Interviewer: The target is a putative two-component sensor histidine kinase from Actinomycetes.

Target sequence: MSAPAPNVVLLGGPMPLADQCTRYVDDTESTLKLLVGNAYEHFQPTGEFTEHQGRHLRVFQWIRRTYIAE

Starting minibinder: SLAELLKAAMAEFFRKNPELAPLGPKFHGEMGLDMLEIVRENPGDAEAADRKFKARMEEFVKKHPEFKKHAAMFRVFFYNFARAQQ

Modelled complex:
């Protein structure tokens, strides 16, 4: 099975996400944590949607980075 | 130049997002100089550039409602362009 179609778009943050800014998220109502290097990038769902390739994507806004303390 | 970099970035953006390409001429024609000014006024600060672009995009969408449902994608384009200049 191929990956499910994207349902979110990620906006903001300190890393370039160009080709990786759209993705599938199981829970579009909760903050998304992405592990990038030694940090989690936190994206918060917004009430805004956009259309992309015939799909409605929820906009997620970067809010902070937290570092792994292990 | 920054203007040439913007033109190249837009060409790549529309190549990867062909459903948006018909919107390109109006977007570039009306927002192109604003995008260059925002980047030049906010060197090294893509977050500030994004905030200014968001505000300008909201005005543009009021005048051109066909852009409303695609506004976040154009904002993603601009943020990535601004980040690349850092």
């Amino acid at each position: 099975m191929s990956a499910p179609a994207p349902n979110v778009v990620l906006l903001g943050g300190p890393m370039p996400l160009a080709d990786q800014c759209t993705r599938y998220v199981d829970d579009t109502e909760s903050t998304l944590k992405l592990l990038v290097g030694n940090a989690y990038e936190h994206f918060q769902p917004t009430g805004e949607f956009t259309e992309h390739q015939g799909r409605h994507l929820r906009v997620f806004q970067w809010i902070r980075r937290t570092y792994i303390a292990e | 130049s920054l203007a040439e970099l913007l033109k190249a970035a837009m060409a790549e953006f529309f190549r990867k997002n062909p459903e948006l390409a018909p919107l390109g001429p109006k977007f570039h024609g009306e927002m192109g100089l604003d995008m260059l000014e925002i980047v030049r006024e906010n060197p090294g600060d893509a977050e500030a550039a994004d905030r200014k672009f968001k505000a300008r995009m909201e005005e543009f969408v009021k005048k051109h409602p066909e852009f409303k449902k695609h506004a976040a994608m154009f904002r993603v384009f601009f943020y990535n362009f601004a980040r690349a200049q850092q």

All structures and binding effects here are predictions, with no binder made or tested.

The first mutant is Asp50Gln+Val76Leu+Tyr79Trp. In binder helix 4, Val76 rests against target Cys21, while Tyr79 covers target Gly12 and Gly13 and hydrogen-bonds to the latter's backbone. Asp50, in helix 3, has no steady contact. How well does this mutant bind?

Designer: Probably better than before, so it becomes the current lead. Leu76 touches target Leu11 as well as Cys21, and Trp79 covers both glycines without the hydrogen bond. Binder Arg75 trades target Leu11 for a salt bridge with target Glu48. Fuller hydrophobic packing may explain the gain, though no mutation is isolated.

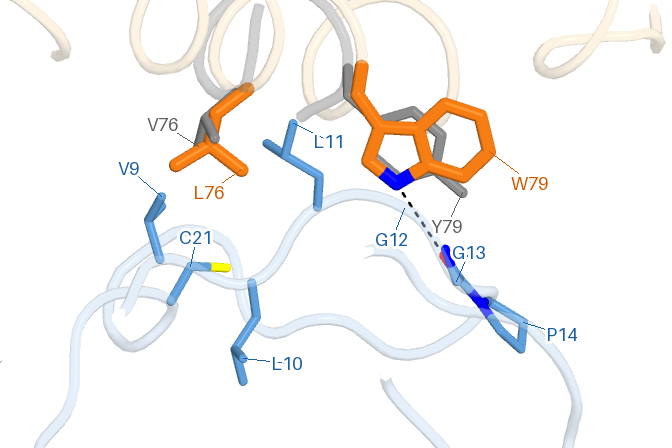
Val76Leu and Tyr79Trp are shown by target Leu11, Gly12, Gly13 and Cys21, with old side chains gray, new ones orange and target residues blue. Here and below, any dashes link polar atoms that lie close in one sampled model; only those that persist from model to model count as bonds in the text.

Interviewer: Next is His70Gln+Ala72Trp+Trp79Leu. His70, in the binder loop before helix 4, hydrogen-bonds to target Glu51's backbone, Ala72 meets target Thr50, and Trp79 covers the glycines. Stronger or weaker?

Designer: Much weaker, by prediction, with no reliable binding arrangement. Tryptophan may crowd the target strand, and leucine lacks a flat ring to lay over the glycines.

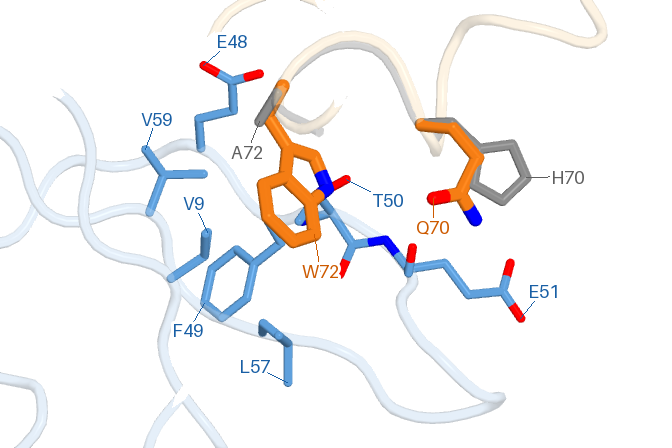
Ala72Trp and His70Gln are overlaid on the earlier pose near target Thr50 and Glu51.

Interviewer: Binder Met73, in helix 4, lies against target Thr50 and His52, while binder Lys7 and Phe60 make no lasting contact. Can I order Lys7Ala+Phe60Tyr+Met73Ile without losing binding?

Designer: No, binding is predicted to drop. Ile73 keeps both neighbors, but binder Lys69 loses its salt bridge to target Glu51. Branched isoleucine might shift the nearby loop, although the other mutations could contribute.

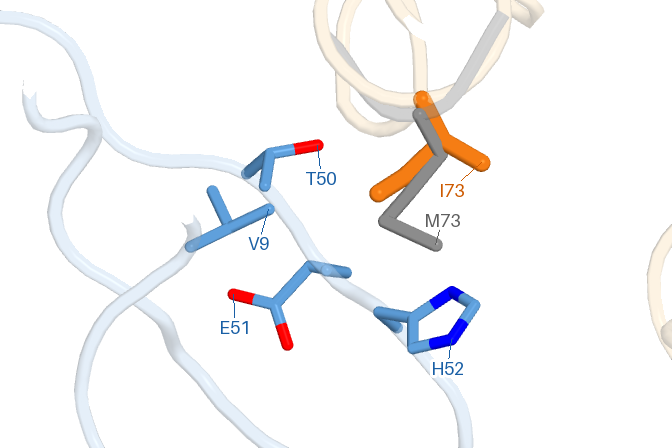
Met73Ile is shown beside target Thr50 and His52.

Interviewer: Take Glu19Ile+Lys69Gln+Leu76Ala. Glu19, in helix 2, hydrogen-bonds to target Gln53's backbone. Lys69 has its salt bridge, plus hydrogen bonds from its backbone to target Thr50 and Glu51. Leu76 touches target Leu11 and Cys21. How does binding fare?

Designer: Probably far less well, as the prediction finds no convincing fit. Removing a charge and shrinking a hydrophobic side chain could loosen several anchors together.

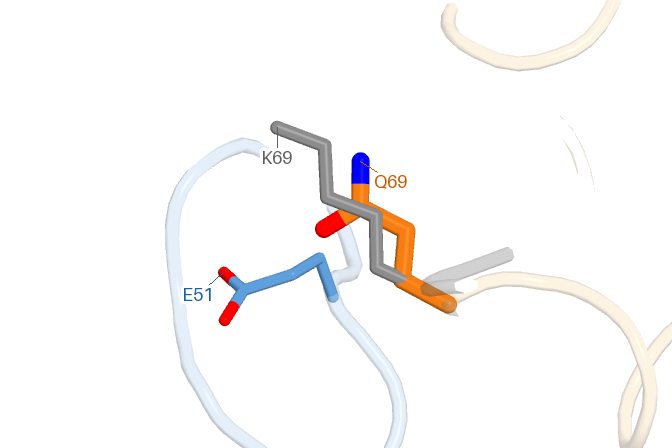
Lys69Gln is shown with target Glu51.

Interviewer: In His70Asn+Arg75Glu+Asn80Val, the original histidine bonds to target Glu51 and the arginine pairs with target Glu48. Asn80, in helix 4, has no steady partner in the current lead. Is binding stronger or weaker?

Designer: Far weaker in the prediction, which cannot place the binder with confidence. Glu75 puts a negative charge near target Glu48, so repulsion is a plausible contributor.

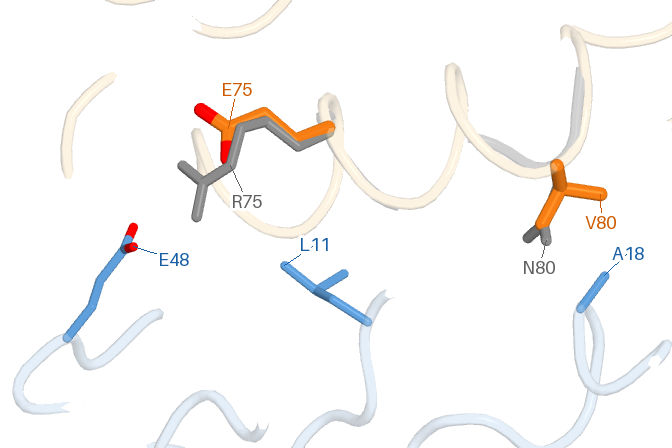
Arg75Glu and Asn80Val are overlaid on the earlier pose near target Glu48 and Ala18.

Interviewer: Lys69Ser+Asn80Asp+Arg83Lys changes the loop lysine at target Glu51, the unengaged Asn80, and Arg83, which touches target Pro14 and bonds to its backbone from helix 4. Is it safe to order?

Designer: No, expect weaker binding. Ser69 keeps the backbone hydrogen bonds but lacks the salt bridge, Asp80 only grazes target Ala18, and Lys83 holds nothing steadily. Positive charge alone seems unable to reproduce arginine's contacts there.

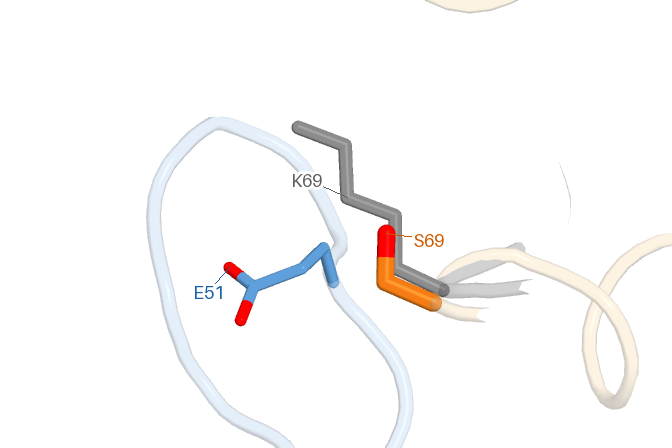
Lys69Ser is shown beside target Glu51.

Interviewer: How well does His70Lys+Ala72Glu+Arg83Phe bind? The original residues meet target Glu51, Thr50 and Pro14, respectively.

Designer: Much less well, the prediction suggests, and its position is uncertain. Phenylalanine cannot replace arginine's hydrogen bond, and Glu72 may be unwelcome near the target's glutamates.

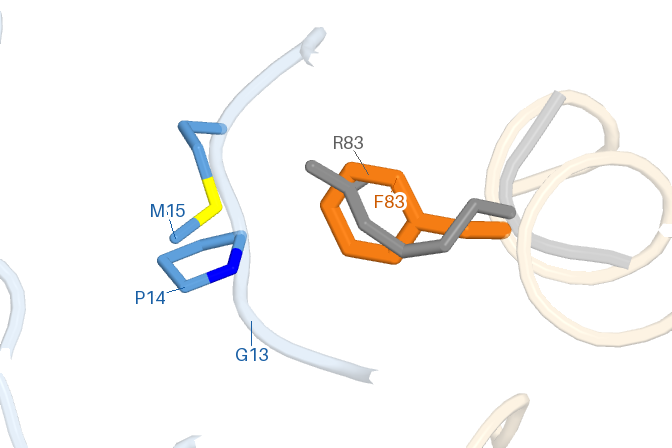
Arg83Phe is overlaid on the earlier pose by target Gly13, Pro14 and Met15.

Interviewer: Consider Lys16Asn+Asn17Glu+His70Thr. Lys16, in helix 1, forms a salt bridge with target Asp19, the adjoining loop's Asn17 brushes target His52, and His70 bonds to target Glu51. Stronger or weaker?

Designer: Weaker, as modelled. Glu17 gains a hydrogen bond to target His52, but the salt bridge goes and Thr70 only skims target Thr50 and Glu51. The new bond apparently fails to offset those losses.

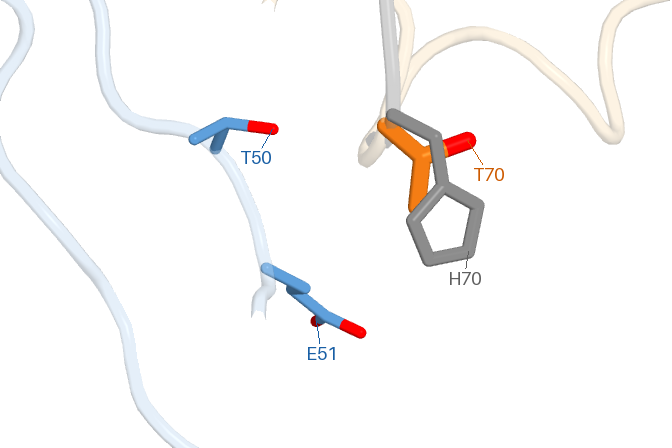
His70Thr is shown near target Thr50 and Glu51.

Interviewer: Can I order Glu58Asp+Met73Ile+Trp79Arg without worry? Glu58, in helix 3, has no regular target partner, Met73 meets target Thr50 and His52, and Trp79 covers the glycines.

Designer: No, predicted binding falls sharply, leaving no dependable complex. The earlier mutant with Met73Ile still docks, so suspicion falls on losing the aromatic ring. Glycines expose their backbone, which suits a broad, flat partner.

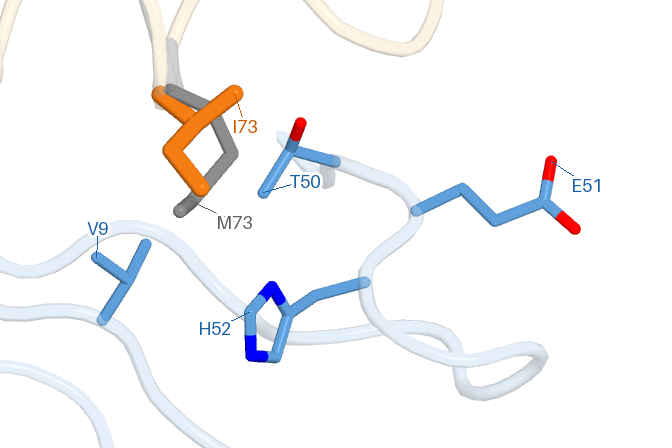
Met73Ile is overlaid on the earlier pose beside target Thr50 and His52.

Interviewer: Glu37Lys+Ala55Glu+Leu76Tyr alters two residues without steady contacts, in helices 2 and 3, and the leucine against target Leu11 and Cys21. How well does it bind?

Designer: Probably far worse, with no trustworthy placement predicted. Tyrosine's polar hydroxyl may suit this hydrophobic patch poorly, though the charge changes could also matter.

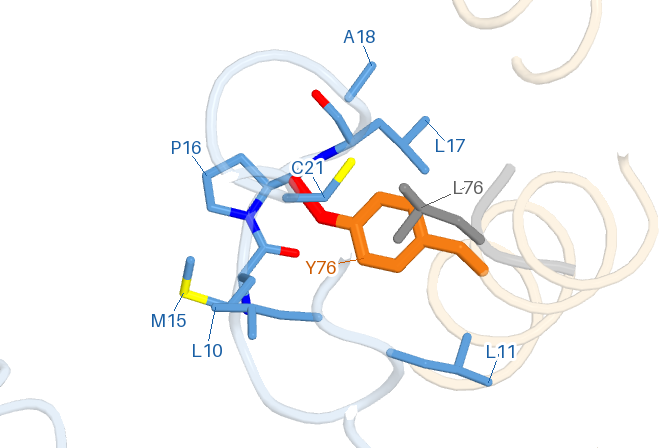
Leu76Tyr is shown among target Leu11, Ala18 and Cys21.

Interviewer: Ala55Glu+Ala72Pro+Leu76Trp repeats that helix 3 mutation and replaces both the alanine at target Thr50 and the same leucine. Which word fits, stronger or weaker?

Designer: Weaker is the prediction. Yet Pro72 touches target Glu48, Thr50 and Val59, and Trp76 reaches target Leu11, Ala18 and Cys21, so the contacts don't explain the drop. Since tryptophan can dock here, size alone seems not to explain the tyrosine mutant.

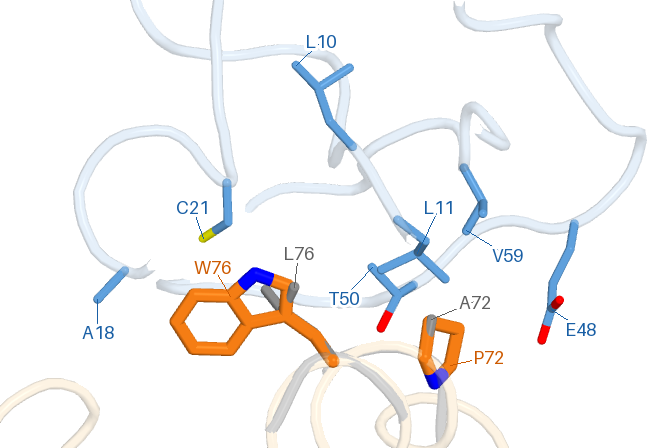
Leu76Trp and Ala72Pro are shown with target Leu11, Ala18, Cys21 and Thr50.

Interviewer: Would His70Tyr+Met73Phe+Asn80Arg preserve binding if I ordered it? His70 and Met73 hold the target strand from Thr50 to His52, while Asn80 is unengaged.

Designer: No, computed binding declines. Tyr70 touches target Glu51 without the hydrogen bond. Phe73 adds target Val9 and Thr22, and Arg80 meets target Leu17 and bonds to target Asp19's backbone. Binder Glu19 gains a bond to target His52 but loses packing against Gln53. The lost loop bond may outweigh these additions.

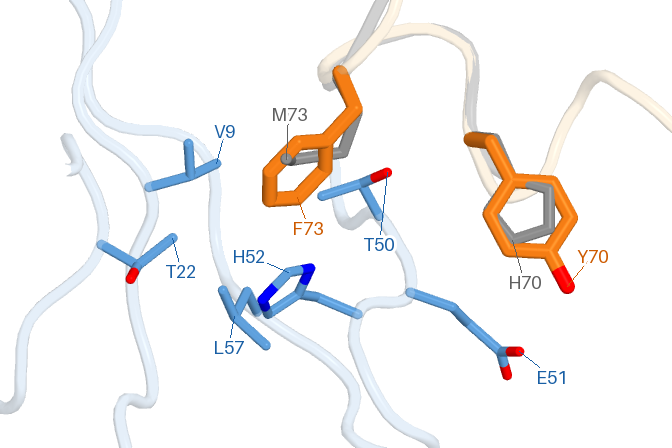
Met73Phe and His70Tyr are shown by target Val9, Thr22, Glu51 and His52.

Interviewer: His70Tyr+Met73Ser+Arg75Asn changes the same two strand contacts and the arginine paired with target Glu48. What happens to binding?

Designer: It is expected to fall steeply, and no clear docking emerges. The previous mutant docks with Tyr70, which points toward the loss of methionine's packing, the salt bridge, or both.

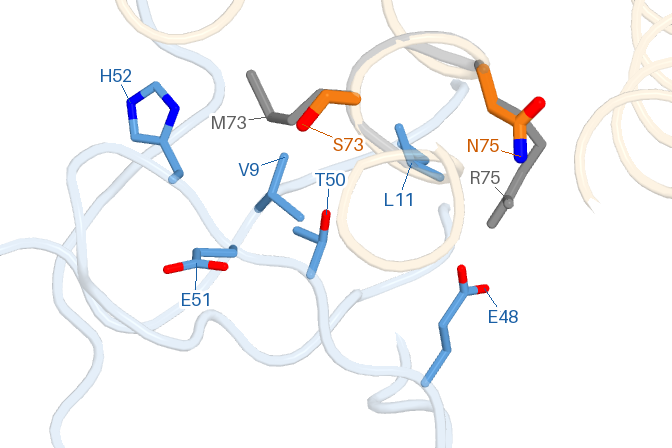
Met73Ser and Arg75Asn are overlaid on the earlier pose near target Glu48, Thr50 and His52.

Interviewer: Glu19Leu+Lys69Leu+Ala72Arg replaces the partners of target Gln53, Glu51 and Thr50. Stronger or weaker?

Designer: Predicted to be much weaker, with its placement unresolved. Leucine side chains supply neither hydrogen bonds nor salt bridges, and arginine may be too large for alanine's spot.

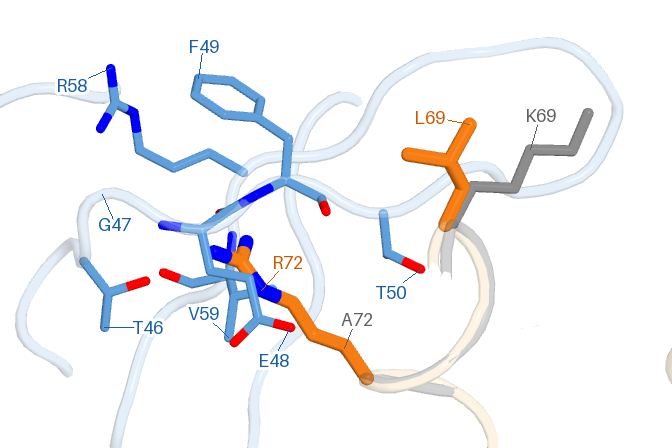
Ala72Arg and Lys69Leu are overlaid on the earlier pose near target Glu48, Thr50 and Val59.

Interviewer: Can I safely order Ala72Lys+Leu76Ala+Asn80Gly? Ala72 sits against target Thr50, Leu76 against target Leu11 and Cys21, and Asn80 has no firm contact.

Designer: No, a large loss is predicted, without a credible complex. Lysine may crowd the strand, alanine offers less hydrophobic surface, and glycine tends to destabilize helices.

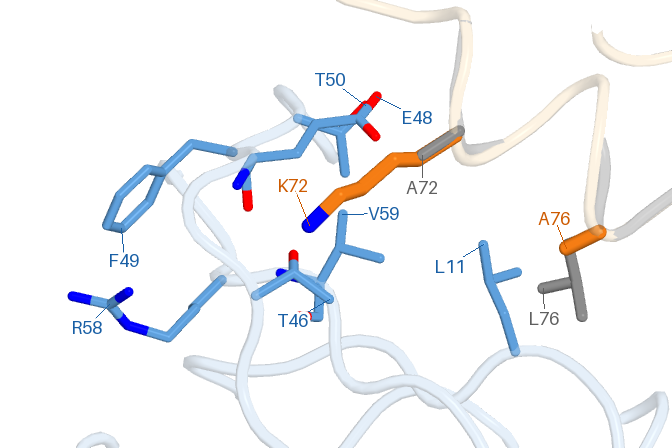
Leu76Ala and Ala72Lys are overlaid on the earlier pose by target Leu11 and Thr50.

Interviewer: After Lys69Gln+Ala72Asn+Arg83Met, which changes residues touching target Glu51, Thr50 and Pro14, how well does the binder hold?

Designer: Probably far less well, since the prediction settles on no reliable arrangement. Losing the lysine's salt bridge and the arginine's hydrogen bond could loosen both ends of helix 4.

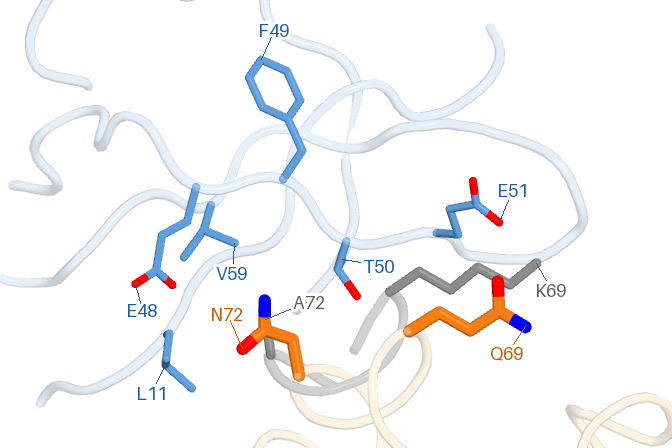
Ala72Asn and Lys69Gln are shown with target Thr50 and Glu51.

Interviewer: In Lys16His+Lys69Glu+His70Asp, the old lysines pair with target Asp19 and Glu51, and His70 bonds to the latter's backbone. Stronger or weaker?

Designer: Far weaker by computation, with no secure fit. Two new acidic residues near target Glu51 plausibly turn attraction into repulsion.

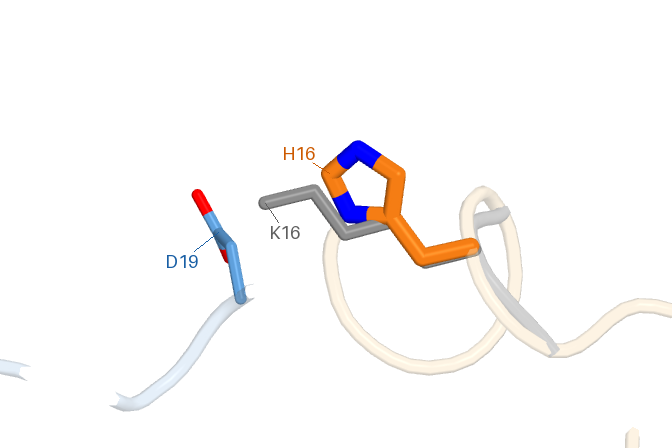
Lys16His is overlaid on the earlier pose beside target Asp19.

Interviewer: Glu47Leu+Glu58Asp+Asn80Leu changes two helix 3 glutamates and the helix 4 asparagine, none in steady contact with the target. Can I order it without losing binding?

Designer: Yes, predicted binding improves greatly, and this becomes the current lead. Leu80 nestles against target Pro16 and Ala18, and binder Leu76 now reaches Ala18 too, although binder Lys16 loses its salt bridge. Leu47 and Asp58 remain unengaged, so extended hydrophobic packing is the likeliest explanation, but Asn80Leu is never tried alone.

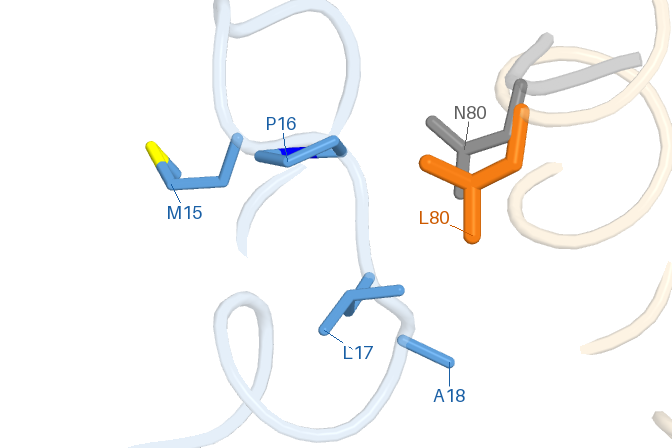
Asn80Leu is shown beside target Pro16 and Ala18.

Interviewer: From that lead comes His70Thr+Met73Thr+Leu80Phe. His70 and Met73 hold the target strand, and Leu80 meets target Pro16 and Ala18. How well does it bind?

Designer: Much less well, according to the prediction, and it has no dependable placement. The threonines may be too short to hold the strand, and phenylalanine may fit less neatly than leucine.

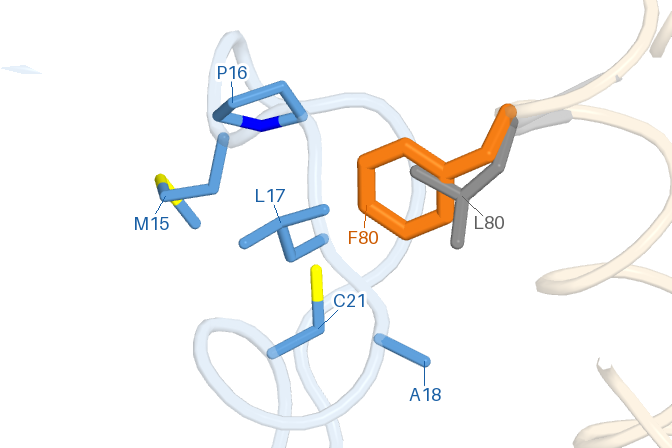
Leu80Phe is overlaid on the earlier pose near target Pro16 and Ala18.

Interviewer: Which design comes out best?

Designer: The one carrying Asp50Gln+Val76Leu+Tyr79Trp and Glu47Leu+Glu58Asp+Asn80Leu. It is predicted to bind far better than the start, with a confidently modelled interface.

Its sequence is: SLAELLKAAMAEFFRKNPELAPLGPKFHGEMGLDMLEIVRENPGDALAAQRKFKARMDEFVKKHPEFKKHAAMFRLFFWLFARAQQ

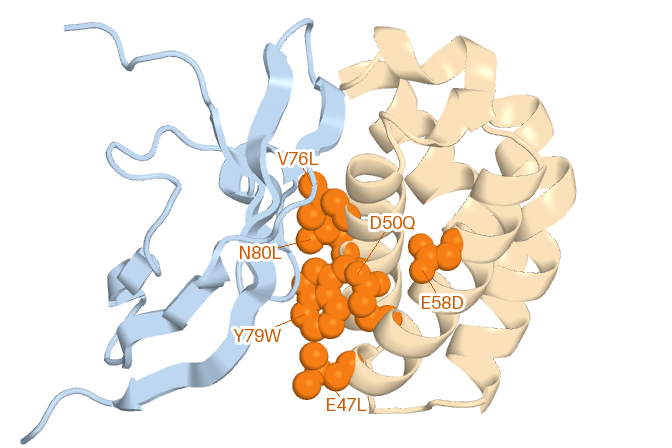
The whole final complex shows the target in pale blue and the binder in pale orange, with side chains that differ from the start as orange spheres.

Interviewer: What does this target want from a binder?

Designer: With mutations always grouped, each preference is an inference. The predictions favor a hydrophobic face on binder helix 4: Leu76 against target Leu11, Ala18 and Cys21, Leu80 against target Pro16 and Ala18, and aromatic Trp79 over target Gly12, bonding to Gly13's backbone. Shape seems to matter too, since mutants with valine or phenylalanine at 80 fare poorly. Small Ala72 suits target Thr50, and flexible Met73 spans target Thr50 and His52.

Around that face, they favor polar anchors. Binder Lys69 and His70 hold target Glu51, binder Arg75 pairs with target Glu48, binder Glu19 bonds to target Gln53, and binder Arg83 bonds to the target backbone from Gly13 to Met15. They argue against acidic residues near the target's glutamates, enlarging position 72, shrinking 73 or 76, removing the ring at 79, and giving up those anchors merely to touch more surface.